The target is a DUF4440 domain-containing protein from Paenibacillus.

Target sequence: MKHLLLLLAWLLAIQPVTTPEAVAKPAHANQAAPNHFPSKVSLLTHAFEKLMALEPSLDSKMQFISLDWQMTDWKLSEDERNELIEHFHTKYGVEILFDSYHQLKEKNKQDPKTNSLYGILLNIEKLEIHSPESVTVIGGKYRSPLGAAGFTATWKKTKDGWEVVKVTDHWIS

Starting nanobody (VHH) sequence: QVQLQESGGGLVQAGGSLRLSCAASGSISSLSRITWYRQAPGKQREWVATMLSSSIIFYASSVEGRFTLSRDNAKNTVYLQMNSLKPEDTAVYYCNLLQDFTEYWGQGTQVTVSS

Predicted complex (target, then binder):
Amino acid sequence: MKHLLLLLAWLLAIQPVTTPEAVAKPAHANQAAPNHFPSKVSLLTHAFEKLMALEPSLDSKMQFISLDWQMTDWKLSEDERNELIEHFHTKYGVEILFDSYHQLKEKNKQDPKTNSLYGILLNIEKLEIHSPESVTVIGGKYRSPLGAAGFTATWKKTKDGWEVVKVTDHWIS
Amino acid sequence: QVQLQESGGGLVQAGGSLRLSCAASGSISSLSRITWYRQAPGKQREWVATMLSSSIIFYASSVEGRFTLSRDNAKNTVYLQMNSLKPEDTAVYYCNLLQDFTEYWGQGTQVTVSS
């Protein structure tokens, strides 16, 4: 038992994952961003997209995506929150929420028999800003007690946009 | 390497409470995942609870509302508070830690709930 679980953990050791840098914009308008610190919404969008890309099998019949960064000190204006909603709703076609795990439970978004969520929770637990060009994200994608994945990953801002340069922890529940 | 030692098990009457501890010999990373399993005689090991982050803790439906998983990083210790215990909670309880792509298991602690 212990050796089998250990082997699975080693097999899940993951190489850096590359995601598209462009948010859901027209493909023909893909120019490199100016070389200065991007907005908070841009970084959160990129980080949530990277989390959403984890374990696509968790997406089956999802009714929502909840974007949760409440454990961070970052605050977004109503317009900035609407940017996140528009991006994820346009791309995934489901309701977009800003609820934590606890809030989802209180709103009956979890099956009480199985403890599975009716949708996906994307949670950023911590953002460590090392510089305007280097950010470490600790976060996860959660569907159920046995259906989750997460990482600690570092983004670096380049002339071509944000790129994941390091993954120090990648796990699948 | 990290070694895990469970403690706090014992005999308790139904309706009672126990607090299990899982002490680590080394530092527990804030990025580690912590799971409790249990195994009753003649049965397969059963998942009890997993802490995936400080704010995301999943519980098996059989223990939801009765058990609470927590951690104290300063003491390198994980806790499972078990309230309203039932005879069906009788089992050996195992602490599991996934840290730096390595999985660590404790040797287990016996919990016996009498009616």
């Amino acid at each position: 038992m212990k050796h089998l679980l250990l082997l699975l953990a080693w097999l899940l050791a993951i190489q850096p994952v590359t995601t598209p840098e462009a948010v859901a914009k027209p493909a023909h308008a893909n120019q490199a961003a100016p070389n200065h610190f991007p907005s908070k919404v841009s970084l959160l969008t990129h980080a949530f997209e990277k989390l959403m890309a984890l374990e696509p099998s968790l997406d089956s019949k999802m009714q929502f995506i909840s974007l949760d960064w409440q454990m961070t000190d970052w605050k977004l204006s109503e317009d900035e929150r609407n940017e996140l909603i528009e991006h994820f709703h346009t791309k995934y076609g489901v309701e977009i929420l800003f609820d934590s795990y606890h809030q989802l439970k209180e709103k009956n978004k979890q099956d009480p028999k199985t403890n599975s969520l009716y949708g996906i929770l994307l949670n950023i637990e911590k953002l460590e800003i090392h510089s305007p060009e280097s950010v470490t994200v600790i976060g996860g994608k959660y569907r159920s007690p046995l259906g989750a994945a997460g990482f600690t990953a570092t983004w670096k801002k380049t002339k071509d946009g944000w790129e994941v340069v390091k993954v120090t922890d990648h796990w699948i529940s | 390497q990290v070694q895990l030692q469970e403690s706090g098990g014992g005999l308790v009457q139904a309706g009672g409470s126990l607090r299990l501890s899982c002490a680590a010999s080394g530092s527990i990373s804030s990025l580690s995942r912590i799971t409790w399993y249990r195994q009753a005689p003649g049965k397969q090991r059963e998942w009890v609870a997993t802490m995936l982050s400080s704010s995301i803790i999943f519980y098996a439906s059989s223990v939801e509302g009765r058990f609470t998983l927590s951690r104290d990083n300063a003491k390198n210790t994980v806790y499972l508070q078990m309230n309203s215990l039932k005879p069906e909670d009788t089992a050996v309880y195992y602490c599991n830690l996934l840290q730096d792509f390595t999985e660590y298991w404790g040797q287990g602690t016996q919990v016996t709930v009498s009616s």

Every structure and binding outcome described here is computationally predicted rather than measured.

The first mutant of the binder carries Ser53Tyr and Ile56Phe in CDR2 and Phe101Leu in CDR3. In the starting design, the initial reference, Ser53 grazes target Asn123, Glu125 and Tyr142; Ile56 lies against target Tyr101, Leu121, Asn123 and Tyr142; and Phe101 rests on target His170. Predicted affinity falls. The mutant has no reliable binding pose, so crowding by the larger CDR2 side chains is only a possible explanation.

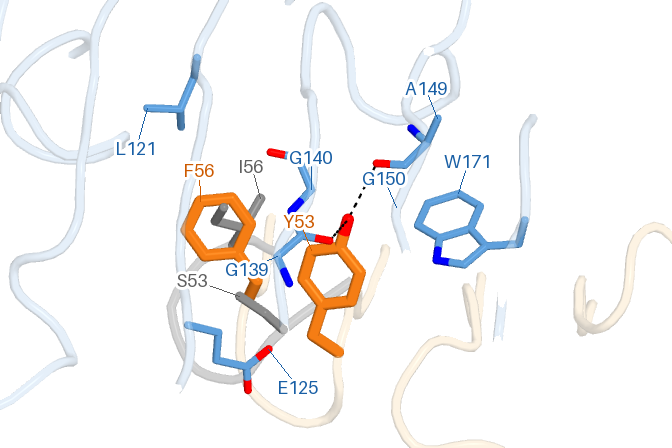
Ser53Tyr and Ile56Phe are shown near target Leu121, Glu125 and Trp171, with old side chains gray, new ones orange and target residues blue. Only one of the repeated predictions is pictured each time, with dashes for its possible hydrogen bonds; only those that persist from model to model count as bonds in the text.

Ser53Thr is paired with Phe58Leu, which replaces a CDR2 ring packed against target Tyr101, Ser144 and Pro145. The pair scores below the reference and cannot be placed with confidence. Leucine may cover the tyrosine and proline less well than a flat ring does, although its effect is not isolated.

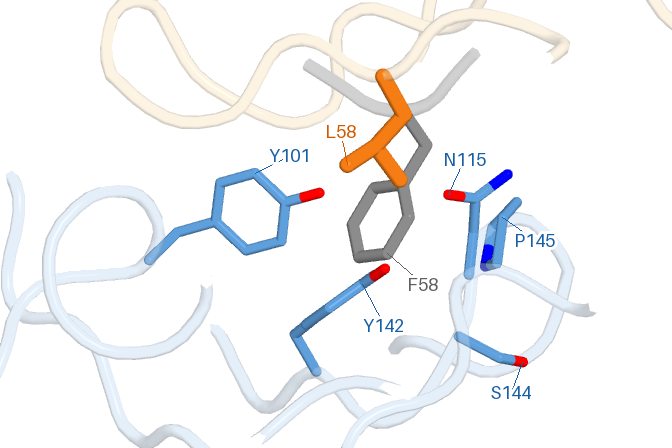
Phe58Leu is shown with target Tyr101, Ser144 and Pro145.

Arg33Ser in CDR1 and Thr102Ser in CDR3 shorten side chains that make no consistent contact with the target. Predicted affinity falls, and the binding mode becomes uncertain. The starting contacts do not explain the loss.

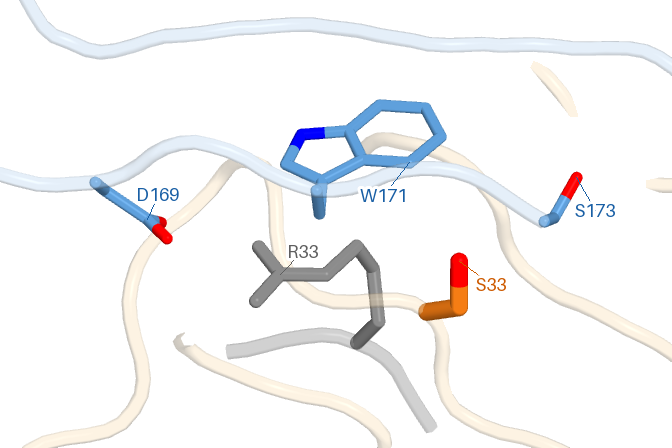
Arg33Ser is shown beside target Asp169, Trp171 and Ser173.

The next mutant combines Arg33Tyr, Ser55Tyr and Tyr104Asn. Of the original residues, only Ser55 in CDR2 reaches the target, brushing its Met71, Tyr101 and Asn123. The combination scores below the reference. No dependable pose emerges to show which substitution is responsible.

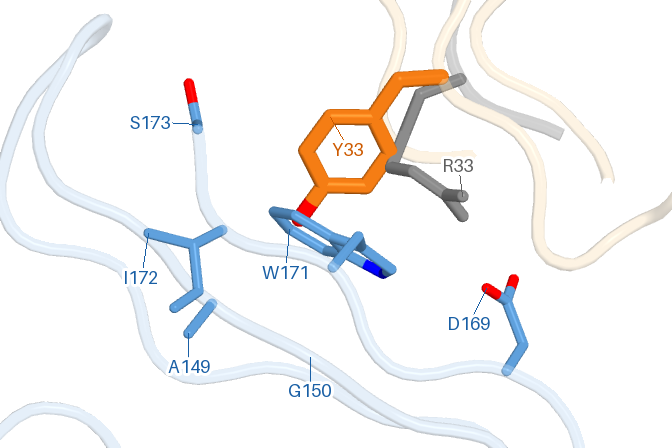
Arg33Tyr is overlaid on the reference pose near target Asp169, Trp171 and Ser173.

Ser53Trp enlarges the serine near target Glu125, and Phe101Tyr adds a hydroxyl to the ring that meets target His170. Predicted affinity falls. The placement of the mutant is unresolved, though tryptophan may be too bulky for position 53 in this setting.

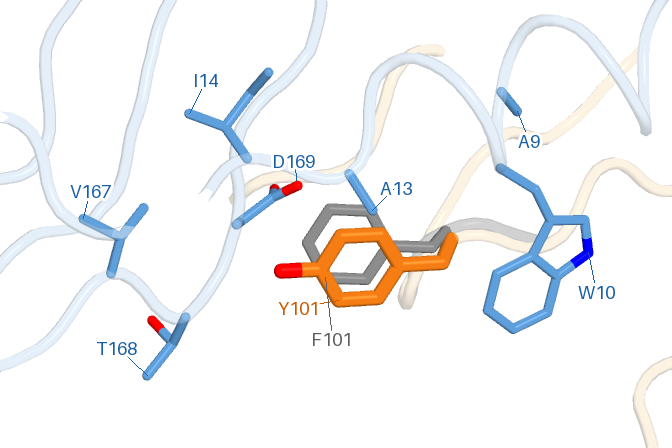
Phe101Tyr is overlaid on the reference pose near target Trp10, Val167 and Asp169.

Phe58Gln replaces the ring lying on target Tyr101 and Pro145, while Glu103Ile alters a CDR3 residue with no stable target partner. This mutant scores below the reference and lacks a trustworthy pose. A flexible, polar amide is plausibly a poor substitute for aromatic packing.

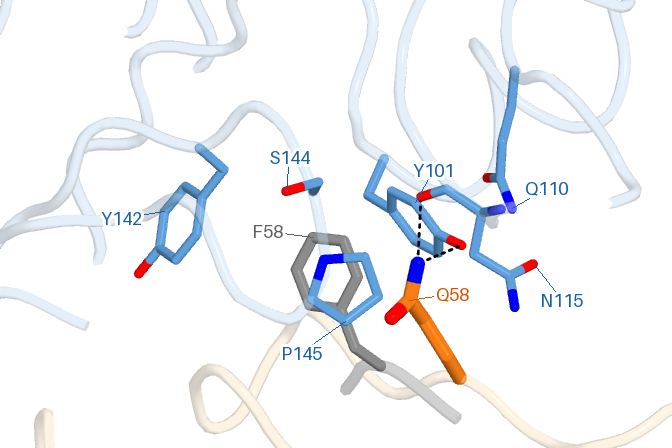
Phe58Gln is shown among target Tyr101, Asn115 and Pro145.

Leu52Arg and Phe58Arg introduce positive charges into CDR2, where Leu52 contacts target Tyr142 and Trp171 and Phe58 covers target Tyr101 and Pro145. Predicted affinity falls, with no well-defined complex. A likely reason is the cost of burying charges against these largely nonpolar surfaces.

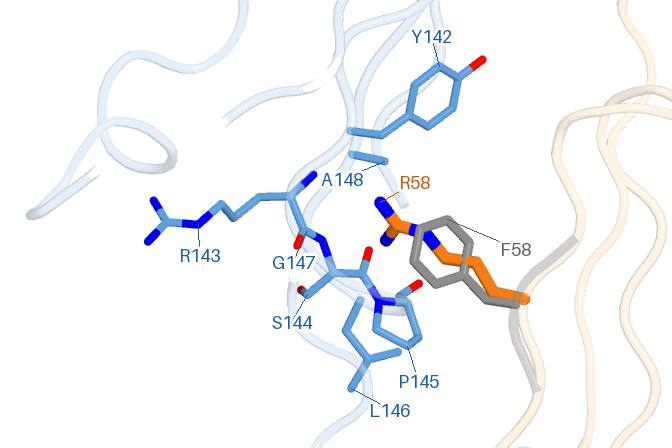
Phe58Arg is overlaid on the reference pose beside target Tyr142, Ser144 and Pro145.

Leu31Phe, Leu52Ile and Ile56Thr reshape several hydrophobic contacts. Leu31 in CDR1 sits against target Ile138, Thr152 and Asp169, while Leu52 and Ile56 both touch target Tyr142. The mutant scores below the reference, which remains the starting design. Its pose is uncertain, and altered shape or the polarity of threonine could each contribute.

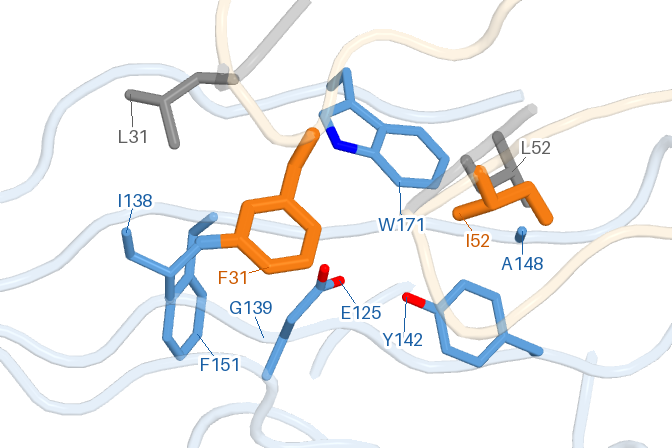
Leu31Phe and Leu52Ile are shown with target Ile138, Tyr142 and Trp171.

Thr50Gly removes a CDR2 side chain with no persistent target contact, and Phe101Leu replaces the ring on target His170. Predicted affinity rises sharply. Leu101 packs against target His170, Trp171 and Ile172, and its backbone hydrogen-bonds to that of His170. Binder Asp100 gains hydrogen bonds to the backbone of target Asp169 and His170, while binder Leu31 loses target Ile138. Gly50 makes no lasting contact.

CDR3 appears to settle backbone to backbone against the target, perhaps more easily with leucine than with a rigid ring. Phe101Leu was also part of the lower-scoring first mutant, however, and neither substitution is tested alone. Both are carried into the new reference.

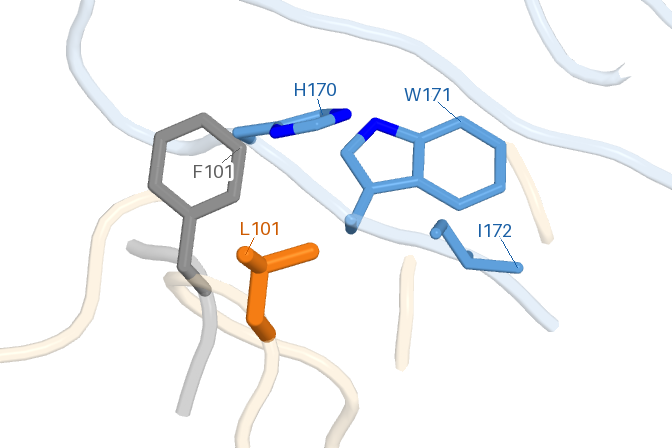
Phe101Leu is shown with target His170, Trp171 and Ile172, with the old binder overlaid on the new pose.

Leu52Phe and Ser53Thr are made in this background, where Leu52 lies on target Tyr142 and Pro145 and Ser53 hydrogen-bonds to target Glu125. The mutant scores far below the reference. Phe52 reaches target Tyr142, Ala148, Trp171 and Ser173, but Thr53 only packs against Glu125. Binder Arg33 loses a salt bridge to target Asp169 and contact with Trp171, both present in the reference, and binder Asp100 loses its backbone pairing with target His170. These polar losses may outweigh the added packing.

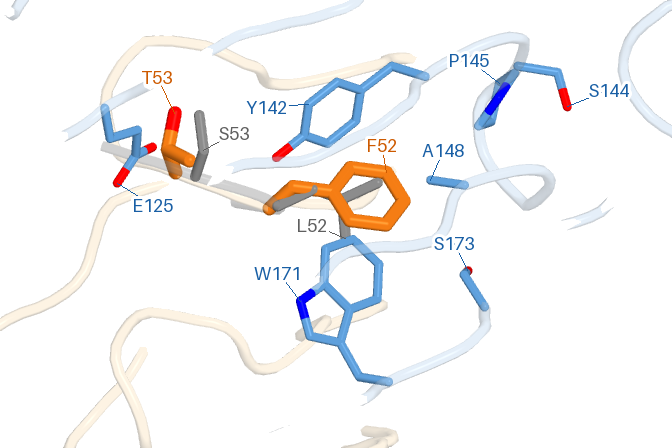
Leu52Phe and Ser53Thr are shown with target Glu125, Tyr142 and Trp171.

Ser29Asp, Arg33Trp and Ser54Met all change polar contacts. Ser29 in CDR1 hydrogen-bonds to target Asp169, Arg33 pairs with the same carboxylate and leans on target Trp171, and the Ser54 backbone bonds to target Glu125. Predicted affinity falls steeply, and no reliable pose is found. Removing a positive charge and adding a negative one near Asp169 probably turns attraction into repulsion.

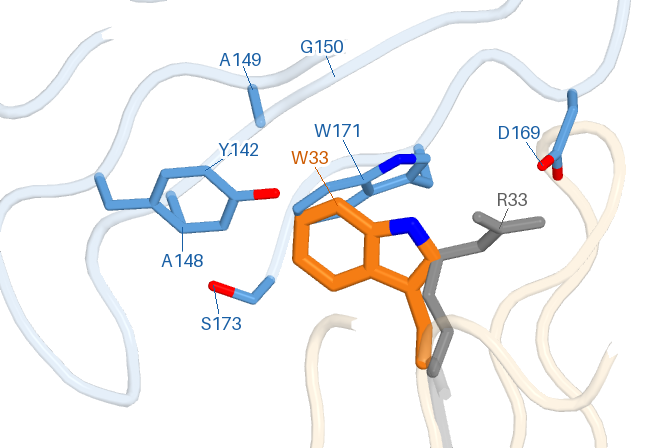
Arg33Trp is overlaid on the reference pose near target Asp169, Trp171 and Ser173.

Tyr59Phe in CDR2 is combined with Asp100Ser in CDR3. The Tyr59 backbone hydrogen-bonds to target Asn115, and Asp100 bonds to the backbone of target Asp169 and His170, despite sharing the charge of Asp169. The result scores below the reference. Phe59 keeps the backbone bond, whereas Ser100 only skims its partners. The aspartate's hydrogen bonds therefore seem to be worth more than the relief of repulsion, although the lost tyrosine hydroxyl may also matter.

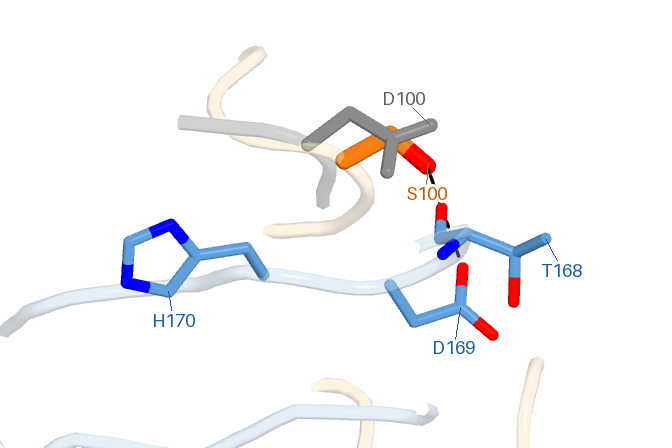
Asp100Ser is shown beside target Thr168, Asp169 and His170.

Ser55Asp, Phe58Leu and Tyr59Pro all lie in CDR2. Ser55 lightly touches target Met71, Tyr101 and Asn123, Phe58 covers target Tyr101, Ser144 and Pro145, and Tyr59 supplies the backbone bond to target Asn115. There is a large fall in predicted affinity, and the complex is poorly defined. Proline restricts the backbone and lacks an amide hydrogen, which could disrupt that bond and compound the loss of the Phe58 ring.

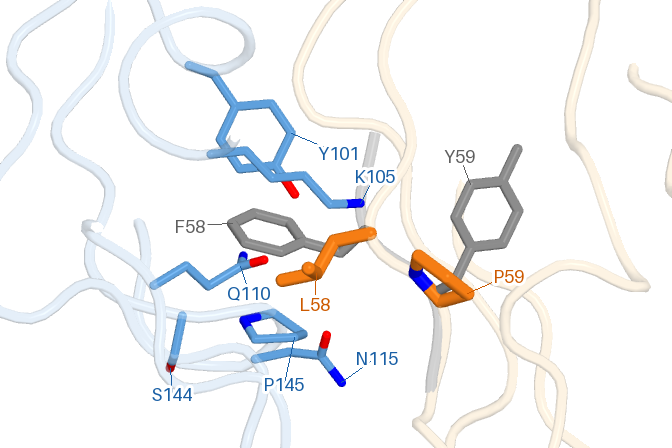
Phe58Leu and Tyr59Pro are overlaid on the reference pose near target Tyr101, Asn115 and Pro145.

Arg33Val, Phe58Ile and Tyr59Gln replace the partners of target Asp169, Pro145 and Asn115, respectively. This mutant scores far below the reference and has no convincing pose. Valine cannot form the salt bridge and isoleucine offers no aromatic face, so both CDR1 and CDR2 may lose their hold.

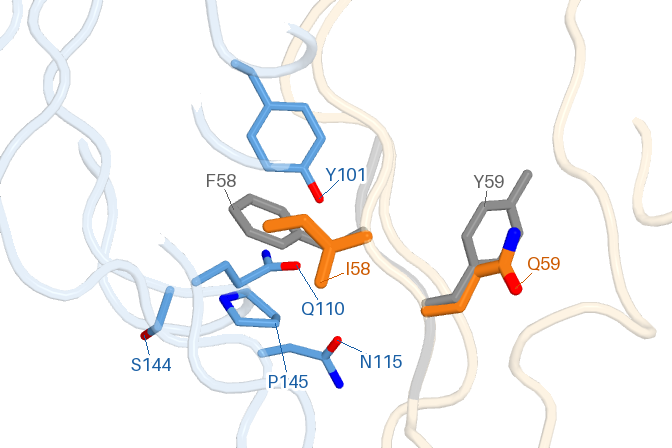
Phe58Ile and Tyr59Gln are overlaid on the reference pose beside target Tyr101, Asn115 and Pro145.

Leu52Phe, Ser54Phe and Leu101Phe each introduce a ring. Leu52 contacts target Tyr142 and Pro145, the Ser54 backbone bonds to target Glu125, and Leu101 lies along target His170 to Ile172. Predicted affinity falls sharply. Phe52 adds contacts with target Ala148, Trp171 and Ser173, but Phe54 hardly reaches Glu125. Phe101 touches only His170, and binder positions 100 and 101 both lose their backbone pairing with it. This supports the inference that phenylalanine at 101 hinders the close approach of CDR3.

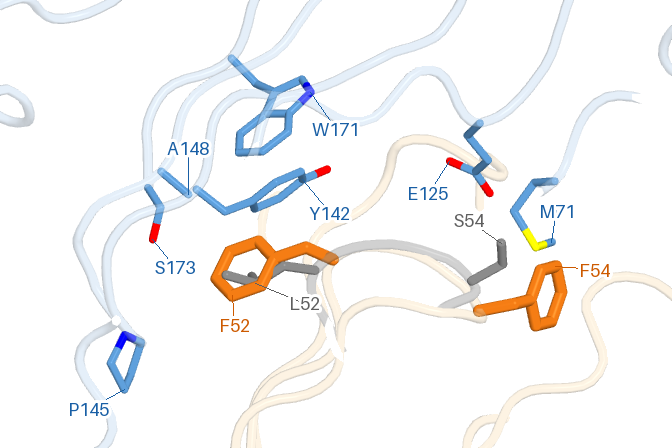
Leu52Phe and Ser54Phe are shown with target Glu125, Tyr142 and Trp171.

Ser30Met in CDR1 is combined with Gly50Thr, which restores the starting residue, and Leu52Phe. Neither Ser30 nor Gly50 consistently contacts the target, while Leu52 rests on target Tyr142 and Pro145. The mutant scores far above the reference and replaces it, with all three substitutions retained.

Met30 packs against target Glu125 and Ile138, Thr50 touches target Pro145 and hydrogen-bonds to its backbone, and Phe52 spans target Tyr142, Pro145, Ala148 and Trp171. Binder Arg33 leaves target Asp169 and Trp171 to lie against Leu146 and bond with Ser173. Binder Leu31 regains target Ile138, while Asp100 gives up its bond to the target Asp169 backbone. Broader nonpolar coverage probably contributes to the gain. Because Leu52Phe also occurs in two much poorer mutants, any benefit from the ring seems to depend on the accompanying substitutions.

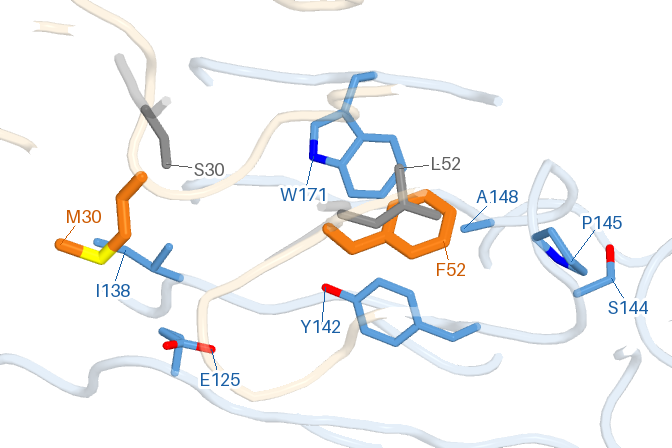
Leu52Phe and Ser30Met are shown with target Glu125, Ile138, Tyr142 and Trp171.

Ser53Phe enlarges a residue that now only grazes target Glu125, and Leu98Lys puts a charge at a CDR3 position packed against target Ser173. Predicted affinity falls. Phe53 contacts target Glu125, Gly140 and Ile172, and binder Ser54 gains hydrogen bonds to Glu125, but Lys98 makes only glancing contact. Binder Arg33 loses target Leu146 and Ser173, and binder framework residue Trp47 loses target Asn115. The local gains apparently fail to offset this loosening elsewhere.

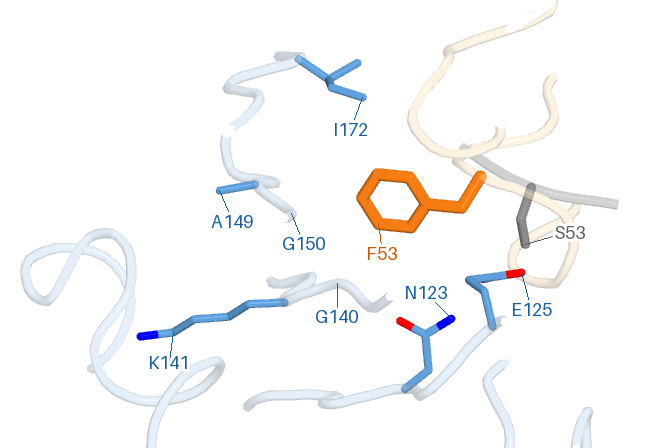
Ser53Phe is shown with target Glu125, Gly140 and Ile172.

Ser55His replaces a serine in marginal contact with target Tyr101 and Glu125, and Leu101His replaces a leucine resting on target His170 and Trp171. Predicted affinity rises, and both substitutions are kept. His55 packs against target Met71 and Glu125 and hydrogen-bonds to the latter, while His101 exchanges packing for a hydrogen bond to the target His170 backbone. Histidine plausibly suits these sites because its compact ring can donate hydrogen bonds, though the separate contributions are unknown.

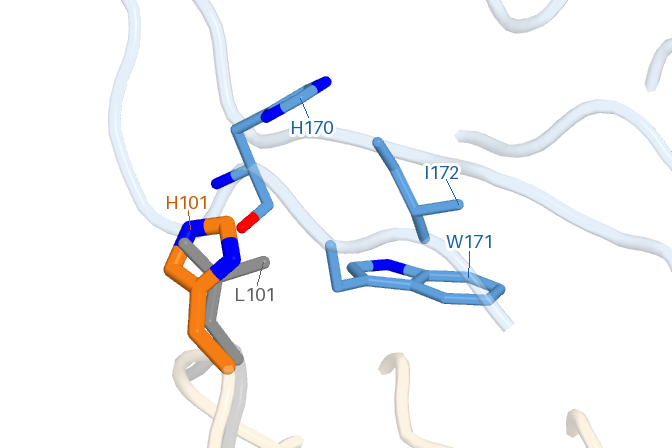
Leu101His is shown beside target His170, Trp171 and Ile172.

This mutant is the best design overall, with a predicted affinity far above that of the start. It differs from the starting nanobody by Ser30Met, Leu52Phe, Ser55His and Phe101His.

Final sequence: QVQLQESGGGLVQAGGSLRLSCAASGSISMLSRITWYRQAPGKQREWVATMFSSHIIFYASSVEGRFTLSRDNAKNTVYLQMNSLKPEDTAVYYCNLLQDHTEYWGQGTQVTVSS

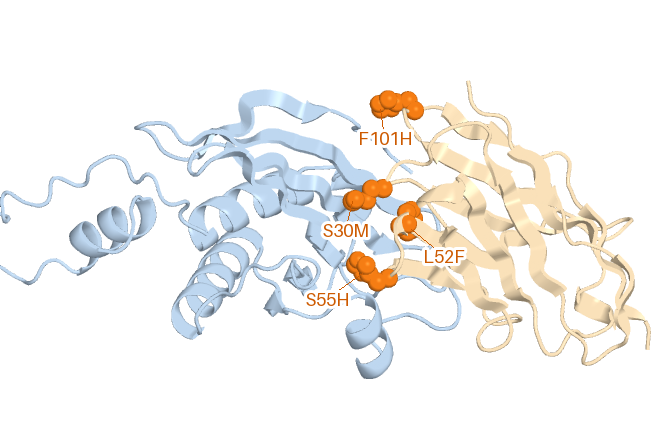
The whole final complex is shown with the target pale blue, the binder pale orange and the side chains that differ from the start as orange spheres.

For this target, the predictions favor a binder with a hydrophobic CDR2 core, in which Phe52, Ile56 and Phe58, supported by framework Trp47, cover the surface formed by target Tyr101, Tyr142, Pro145 and Trp171. Nonpolar side chains at binder positions 30 and 31 extend the coverage to target Ile138. Around this core, the favored residues are polar: binder Thr50 bonds to the target Pro145 backbone, His55 to target Glu125 and Arg33 to target Ser173, while Glu64 forms a salt bridge with target Lys105. The binder backbone at 57 and 59 bonds to target Tyr101 and Asn115. In CDR3, the predictions favor leucine at 98, aspartate at 100, and histidine or leucine at 101, close to target His170.

The predictions disfavor replacing binder Phe58 or Arg33, enlarging Ser53 or Ser54, placing charges at the packing positions 52, 58 and 98, and introducing proline at 59. Each of these occurs only alongside other substitutions, so they are patterns to avoid rather than isolated effects.